Antibody Fv design against a BspA family surface protein

The target was a BspA family leucine-rich repeat surface protein from a Clostridiales bacterium, possibly a single domain of it. Its site lay mostly on loops, with a few helical residues.

Target sequence: MTEIPSNLFKYNTEVESFLSIFNSCESLKNIPRNLINNNSKIKDVRSMFYKCKELETIPIEIINKVMNGLIDYECMFYGCTKADNYNNLAEEFKKPY

Starting Fv: VH: QVQLQQSGPELVRPGASVKMSCKASGYDITKHGMHWVKQRPGQALEWIGMISLFYDKLTLNQKFRGKATLNVDKSSNTAYMQLSSLTSEDSAVYYCARDHARTLYWGQGTTLTVSS VL: DIQMTQSPASLSASVGETVTITCRASENIKKFLTWYQQKQGKSPQLLVYNAKNLLEGVPSRFSGSGSGTQFSLKINSLQPEDFGGYFCQHIDGNKVTFGGGTKLEVK

Folding the sequences together gives this model.
Amino acid sequence: MTEIPSNLFKYNTEVESFLSIFNSCESLKNIPRNLINNNSKIKDVRSMFYKCKELETIPIEIINKVMNGLIDYECMFYGCTKADNYNNLAEEFKKPY
Amino acid sequence: QVQLQQSGPELVRPGASVKMSCKASGYDITKHGMHWVKQRPGQALEWIGMISLFYDKLTLNQKFRGKATLNVDKSSNTAYMQLSSLTSEDSAVYYCARDHARTLYWGQGTTLTVSS
Amino acid sequence: DIQMTQSPASLSASVGETVTITCRASENIKKFLTWYQQKQGKSPQLLVYNAKNLLEGVPSRFSGSGSGTQFSLKINSLQPEDFGGYFCQHIDGNKVTFGGGTKLEVK
Repeated sequence: MTEIPSNLFKYNTEVESFLSIFNSCESLKNIPRNLINNNSKIKDVRSMFYKCKELETIPIEIINKVMNGLIDYECMFYGCTKADNYNNLAEEFKKPY
Repeated sequence: QVQLQQSGPELVRPGASVKMSCKASGYDITKHGMHWVKQRPGQALEWIGMISLFYDKLTLNQKFRGKATLNVDKSSNTAYMQLSSLTSEDSAVYYCARDHARTLYWGQGTTLTVSS
Repeated sequence: DIQMTQSPASLSASVGETVTITCRASENIKKFLTWYQQKQGKSPQLLVYNAKNLLEGVPSRFSGSGSGTQFSLKINSLQPEDFGGYFCQHIDGNKVTFGGGTKLEVK
């Protein structure tokens, strides 16, 4: 998978977990900034982009949403070391599980 | 809806052991850590430890090493805590609590009375 | 290990008064401070997460504030159902630290 459509989760309004769903998507270069905008019941995004090693940036909108909500986000971006803002992420995002 | 249903009250003699249960519904117990907490009457909460099959981790408060043993049974979606070598100091309400997003969601508590 | 110092340990107030309870962390915990209400004989109930965010359904007379090492829970215009126990909590990885608690009693 090299791209994620921005409306991929538009109709998944009842989903509570995106646990590991893009784990090791090693060709993924970008994440839409609005990917989870319609997912108000999300509680768990742990490891969602674990080892997505080709990611070029991590959207601040997603970072802020998961950090400000009642959402488990540990390990979400572990190994996304190519992303230009990886070093600025809180350590909880960058830990292995 | 997430719910934690704890086993009923226990009355035991000093020196015995007791095993308490915490049945989870509304989620898979293997996906979240389970904490255990002690509260003696009129006193503050005291963290006993946690077990997480998701992180493959078991951590006990040093005070409870040798006292408390934590387990999870995936097939019944139930967590267990065993307390050994009971004394009157172990008389308390014991809570299980599921961690989520740096918060705890609590069971109703199990009252343990250790009496001669 | 992180220590949480909660004050006051007990507090007497009348219905309609405004009260403030504080927690101090021994090191910077950013916004990761949680407040609970505990009625006598009952399990704790979540009020505030991430220092300032009210759980859905919690009355707006409750408010949390602070970051870093200093945190407060304020209850405006106390109602009869607000009397009881309150405590703060932090989870640092796999370890939990509780404040010592505050018993809020009717004057």

The prefixes H: and L: mark the antibody's heavy and light chains, each numbered sequentially; unprefixed residues belong to the target. All structures and binding outcomes here were computer predictions, not measurements.

In the starting design, CDR-H3 lay against Lys43 and Leu70 through Asp72, and reached Glu92. CDR-H1 and CDR-H2 covered Leu19, Arg46, Glu74 and Tyr97, while the light chain met Met67 through Leu70. Each trial was built on, and compared with, the best design so far, called the working design.

Trial 1. H:Thr103→Ser + L:Leu55→Pro gave a predicted loss. The original residues, in CDR-H3 and CDR-L2 respectively, only grazed Leu70. Serine kept that touch and proline did not. So small a contact change explained little, though proline may have strained its loop.

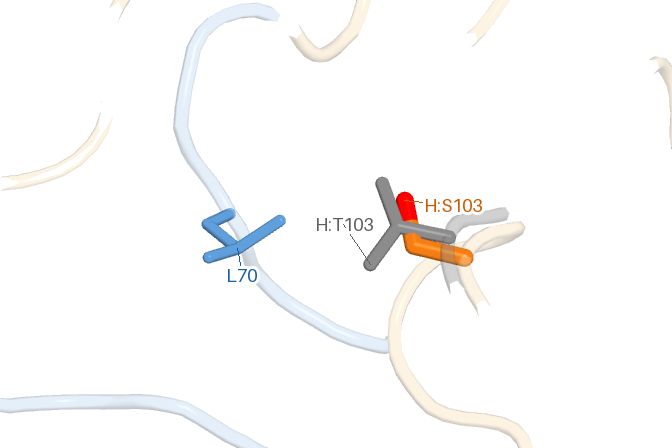
H:Thr103→Ser beside Leu70, with the old side chain gray, the new one orange and target residues blue. These views use one predicted model apiece and draw its polar contacts as dashes; the discussion ignores those that don't recur across predictions.

Trial 2. A large predicted loss followed H:Tyr55→Ser + H:Ala101→Trp. H:Tyr55 in CDR-H2 had hydrogen-bonded to Glu74 and packed on Tyr97. H:Ala101 in CDR-H3 had fitted against Leu70 and Ile71, its backbone bonded to Asp72. The variant could not be placed reliably on the target. Tryptophan may have been too bulky, or serine too short.

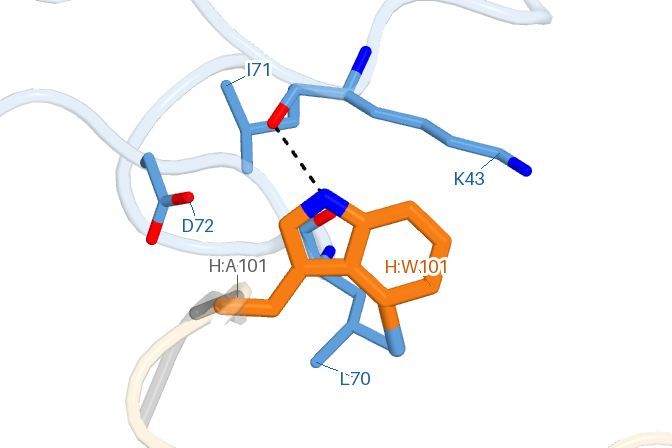
H:Ala101→Trp with Lys43, Leu70, Ile71 and Asp72.

Trial 3. L:Phe32→His produced a predicted gain and entered the working design. In CDR-L1, phenylalanine had brushed Met67, Tyr73 and Glu92; histidine brushed only Tyr73 and Glu92. A smaller, more polar ring may have suited this partly charged edge. The contacts offered no clear explanation, especially as H:Asp99 now sat near the like-charged Asp72.

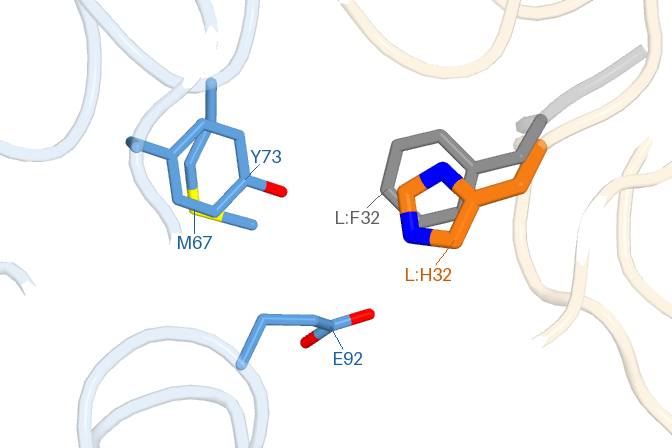
L:Phe32→His with Met67, Tyr73 and Glu92.

Trial 4. L:Asn53→Tyr left predicted binding about the same and was not kept. This CDR-L2 position exchanged a hydrogen bond to the Asn68 backbone for ring packing on the same residue, and H:Asp99 was no longer close to Asp72. The changes may have roughly balanced.

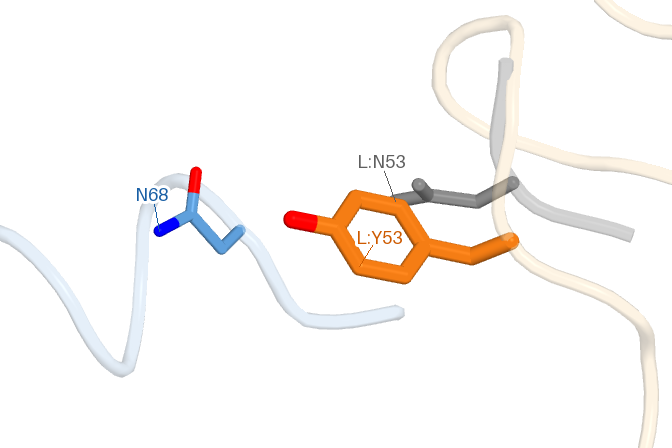
L:Asn53→Tyr beside Asn68.

Trial 5. With L:Lys31→Arg + L:Tyr49→Leu, the model returned a predicted loss. L:Lys31 in CDR-L1 had hydrogen-bonded to Asn68 and the Met67 backbone, whereas arginine, despite its matching charge, merely skimmed Asn68. The framework residue L:Tyr49 had rested on Gly69 and Leu70, and leucine reached only Leu70. The missing hydrogen bonds were a plausible cause, but neither replacement was tested alone.

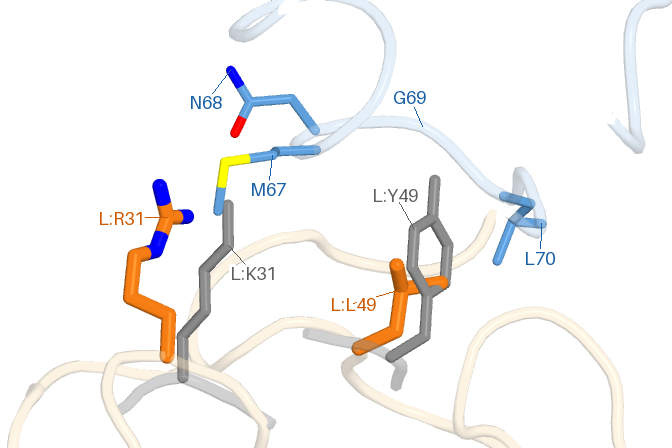
L:Tyr49→Leu + L:Lys31→Arg with Met67, Asn68, Gly69 and Leu70.

Trial 6. H:Lys31→Glu + L:Leu55→Asp also came out as a predicted loss. In CDR-H1, glutamate kept the backbone hydrogen bond to Arg46 but gave up lysine's packing on Leu19. Aspartate touched Leu70 as lightly as leucine had, and H:Phe54 gained packing on Tyr97. Adding negative charge against a site bearing several acidic residues may have been unfavorable.

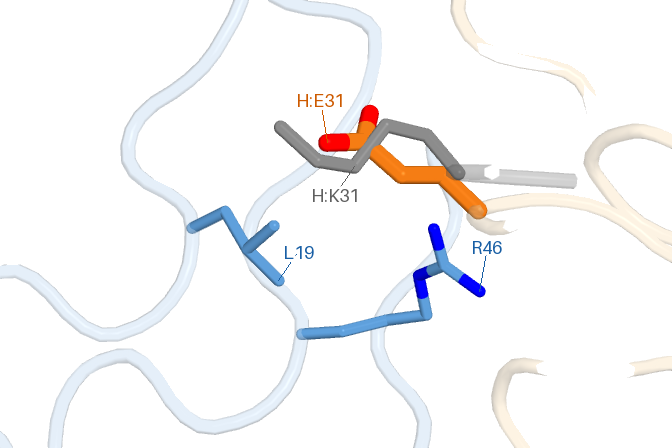
H:Lys31→Glu with Leu19 and Arg46.

Trial 7. The pair H:Lys31→Trp + H:Arg102→Met led to a large predicted loss. Tryptophan preserved both the Leu19 packing and the backbone bond to Arg46. In the working design, H:Arg102 of CDR-H3 packed on Tyr73 and hydrogen-bonded to it; methionine lay against Glu92 instead, with no charge to complement it. That made the arginine's removal the likelier cause.

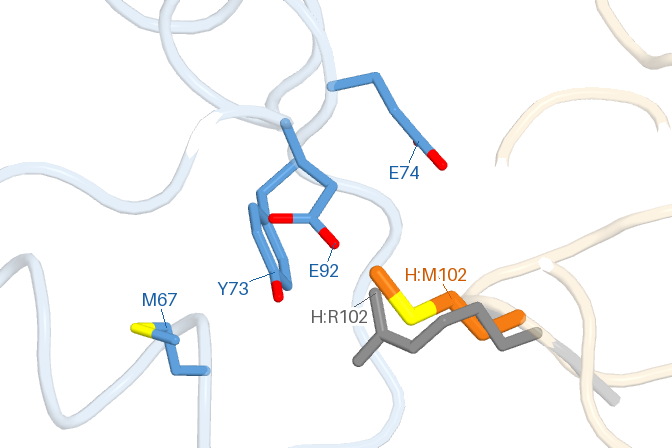
H:Arg102→Met with Met67, Tyr73, Glu74 and Glu92.

Trial 8. H:Lys31→Glu + L:His32→Tyr resulted in a large predicted loss. The Fv adopted a different pose, in which the backbone of H:Glu31 bonded to Asn64 rather than Arg46. Where histidine had lightly met Tyr73 and Glu92, tyrosine packed on Leu70 and hydrogen-bonded to Asp72. These new contacts came with a rearranged interface and evidently did not compensate for it.

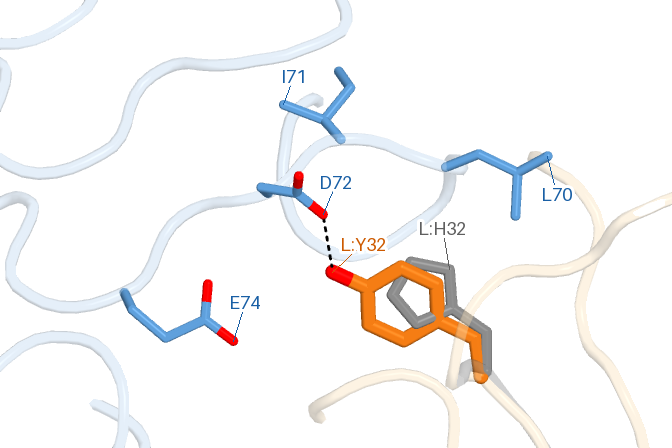
L:His32→Tyr with Leu70, Ile71, Asp72 and Glu74, the old binder laid onto the new pose.

Trial 9. For H:Arg102→Ile + L:Tyr49→Lys, the outcome was a large predicted loss. No dependable binding arrangement emerged. Isoleucine could not reproduce arginine's hydrogen bond to Tyr73, and lysine put a charge where an aromatic ring had covered Gly69 and the hydrophobic Leu70. Either could have unsettled the interface.

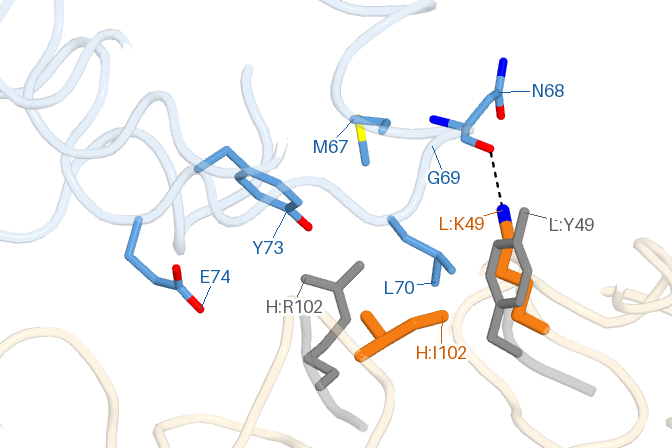
L:Tyr49→Lys + H:Arg102→Ile with Met67, Asn68, Gly69, Leu70, Tyr73 and Glu74.

Trial 10. H:Phe54→Asp + H:Arg102→Gln brought a large predicted loss, with the Fv's position left uncertain. H:Phe54 in CDR-H2 had packed on Leu19 and Arg46, and aspartate offered little nonpolar surface for that role. Glutamine can form hydrogen bonds, but it lacks the length and charge of the arginine that had reached Tyr73.

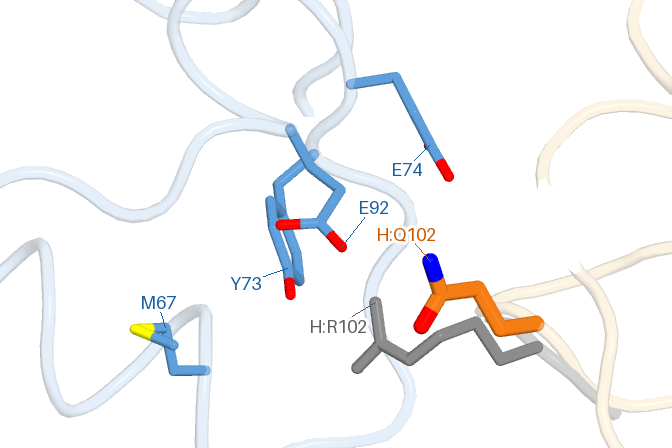
H:Arg102→Gln with Met67, Tyr73, Glu74 and Glu92.

Trial 11. On its own, L:Asn50→Asp caused a predicted loss. This CDR-L2 asparagine had hydrogen-bonded to the Met67 backbone, while aspartate made only glancing contact with Met67 and Gly69. The bond from L:Asn53 to the Asn68 backbone also disappeared. The target probably needed a donor here, which an amide supplies and a similarly sized carboxylate does not.

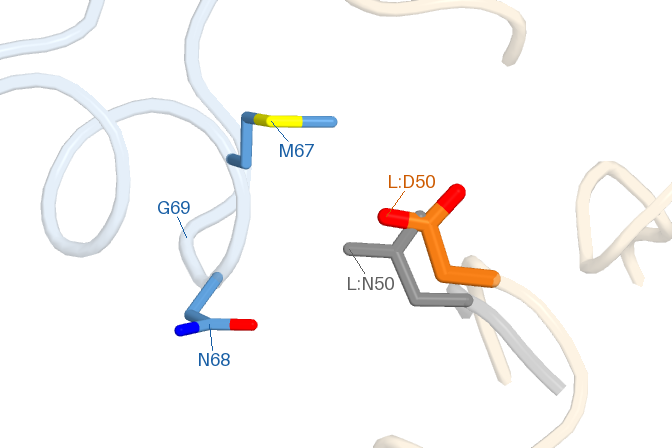
L:Asn50→Asp with Met67, Asn68 and Gly69.

Trial 12. A predicted loss came from H:Phe54→Leu + L:Tyr49→His. Leucine scarcely reached Leu19 and Arg46, where phenylalanine had packed. Histidine stayed on Leu70 but no longer covered Gly69. Both smaller side chains probably buried less surface, though their separate effects were unknown.

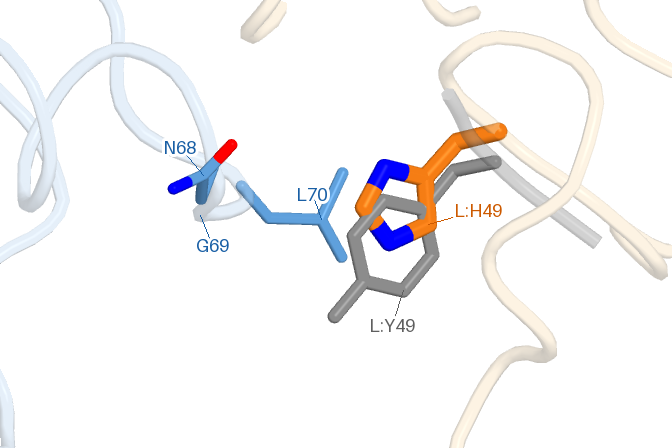
L:Tyr49→His with Asn68, Gly69 and Leu70.

Trial 13. H:Lys31→Met + L:Gly93→Arg yielded a predicted gain, and both were carried forward. Methionine retained the backbone bond to Arg46 without packing on Leu19, so that packing appeared dispensable. In CDR-L3, glycine had made no stable contact; arginine packed against Lys95 despite their shared positive charge. H:Asp99 also ceased to sit near Asp72. The added packing or the eased repulsion between aspartates may have helped, but neither replacement could be credited separately.

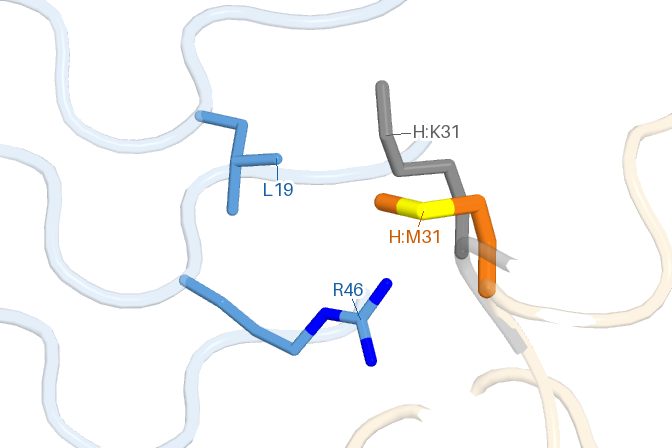
H:Lys31→Met with Leu19 and Arg46.

Trial 14. The model gave H:Tyr105→Thr + L:Ile91→Arg a predicted gain, and the pair joined the working design. Threonine in CDR-H3 dropped tyrosine's faint touch on Leu70. In CDR-L3, isoleucine had lacked a consistent partner, whereas arginine formed a salt bridge with Glu74 and both packed on and hydrogen-bonded to Tyr97. H:Tyr55 added a hydrogen bond to Arg46, and L:Asn94 settled against Tyr97. A long cationic side chain suited this acidic and aromatic patch and probably contributed, although it was not tested alone.

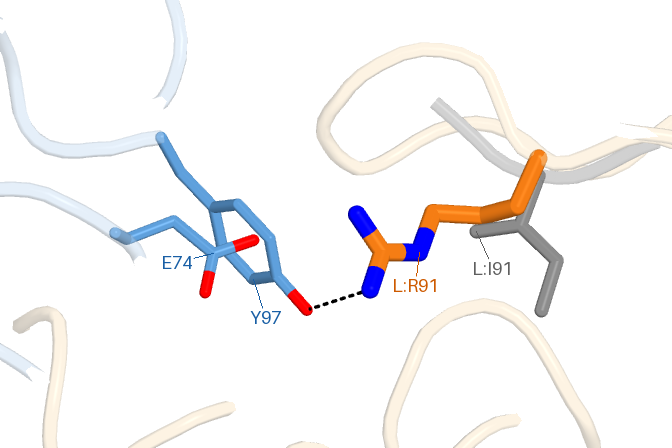
L:Ile91→Arg with Glu74 and Tyr97.

Trial 15. H:Phe54→Asp + H:Arg102→Asn registered a large predicted loss, and the model found no convincing placement. By this stage H:Arg102 packed on Glu92 and formed a salt bridge with it, which short, neutral asparagine could not do. Aspartate again removed the ring lying on Leu19 and Arg46. Both changes could have contributed.

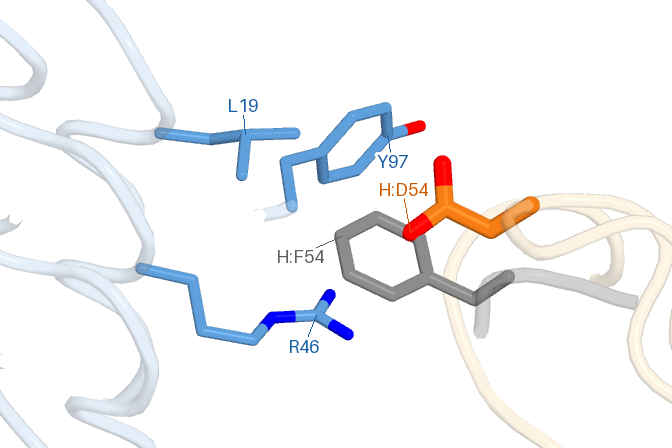
H:Phe54→Asp with Leu19, Arg46 and Tyr97.

Trial 16. Introducing H:Asp99→Tyr + H:Ala101→Ile gave a large predicted loss. The modelled complex was too uncertain for new contacts to be assigned. In CDR-H3, H:Asp99 had only skirted Tyr97, while H:Ala101 sat against Leu70 and Ile71. As with tryptophan in trial 2, extra bulk may have displaced the backbone from Asp72, though tyrosine could also have distorted the loop.

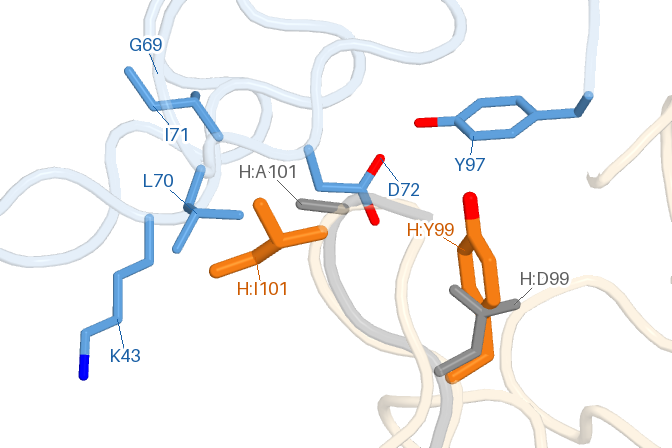
H:Ala101→Ile + H:Asp99→Tyr with Lys43, Gly69, Leu70, Ile71, Asp72 and Tyr97.

The best design was that of trial 14, carrying H:Lys31→Met + H:Tyr105→Thr + L:Phe32→His + L:Ile91→Arg + L:Gly93→Arg. It showed a large predicted gain over the start, with a confidently modelled interface.

Final Fv: VH: QVQLQQSGPELVRPGASVKMSCKASGYDITMHGMHWVKQRPGQALEWIGMISLFYDKLTLNQKFRGKATLNVDKSSNTAYMQLSSLTSEDSAVYYCARDHARTLTWGQGTTLTVSS VL: DIQMTQSPASLSASVGETVTITCRASENIKKHLTWYQQKQGKSPQLLVYNAKNLLEGVPSRFSGSGSGTQFSLKINSLQPEDFGGYFCQHRDRNKVTFGGGTKLEVK

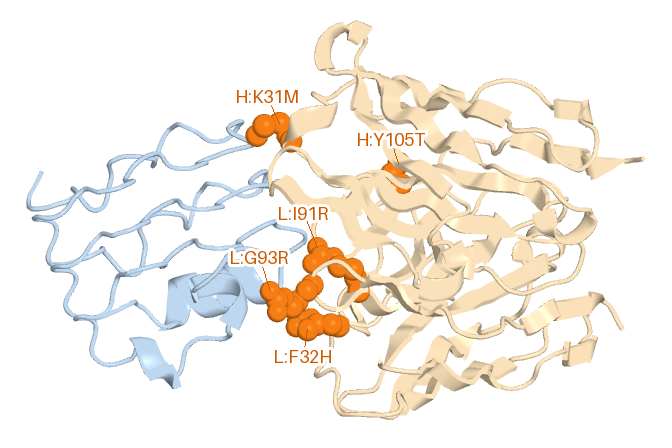
The whole final complex, with the target pale blue, the binder pale orange and side chains differing from the start as orange spheres.

The predictions favored a close fit of CDR-H3 against Leu70 through Asp72. H:His100, never varied, packed on Lys43 and Leu70 and hydrogen-bonded to Asp72 and the Leu70 backbone, with a small alanine beside it at H:101. Around this center they favored arginines at H:102 for Glu92 or Tyr73, at L:91 for Glu74 and Tyr97, and at L:93 for the Tyr97 backbone. Aromatic rings suited H:54 on Leu19 and Arg46, H:55 on Glu74 and Tyr97, and L:49 on Leu70. Hydrogen-bond donors at L:31 and L:50 served the Met67 through Gly69 stretch. Histidine was preferred to phenylalanine at L:32, while L:53 tolerated asparagine or tyrosine.

The predictions disfavored enlarging H:Ala101, replacing H:Arg102 with a neutral residue, giving up those large aromatic rings, and introducing acidic side chains at H:31, H:54, L:50 or L:55. Most of these preferences were inferred from paired replacements; the clearest single-position evidence was for histidine at L:32 and against aspartate at L:50.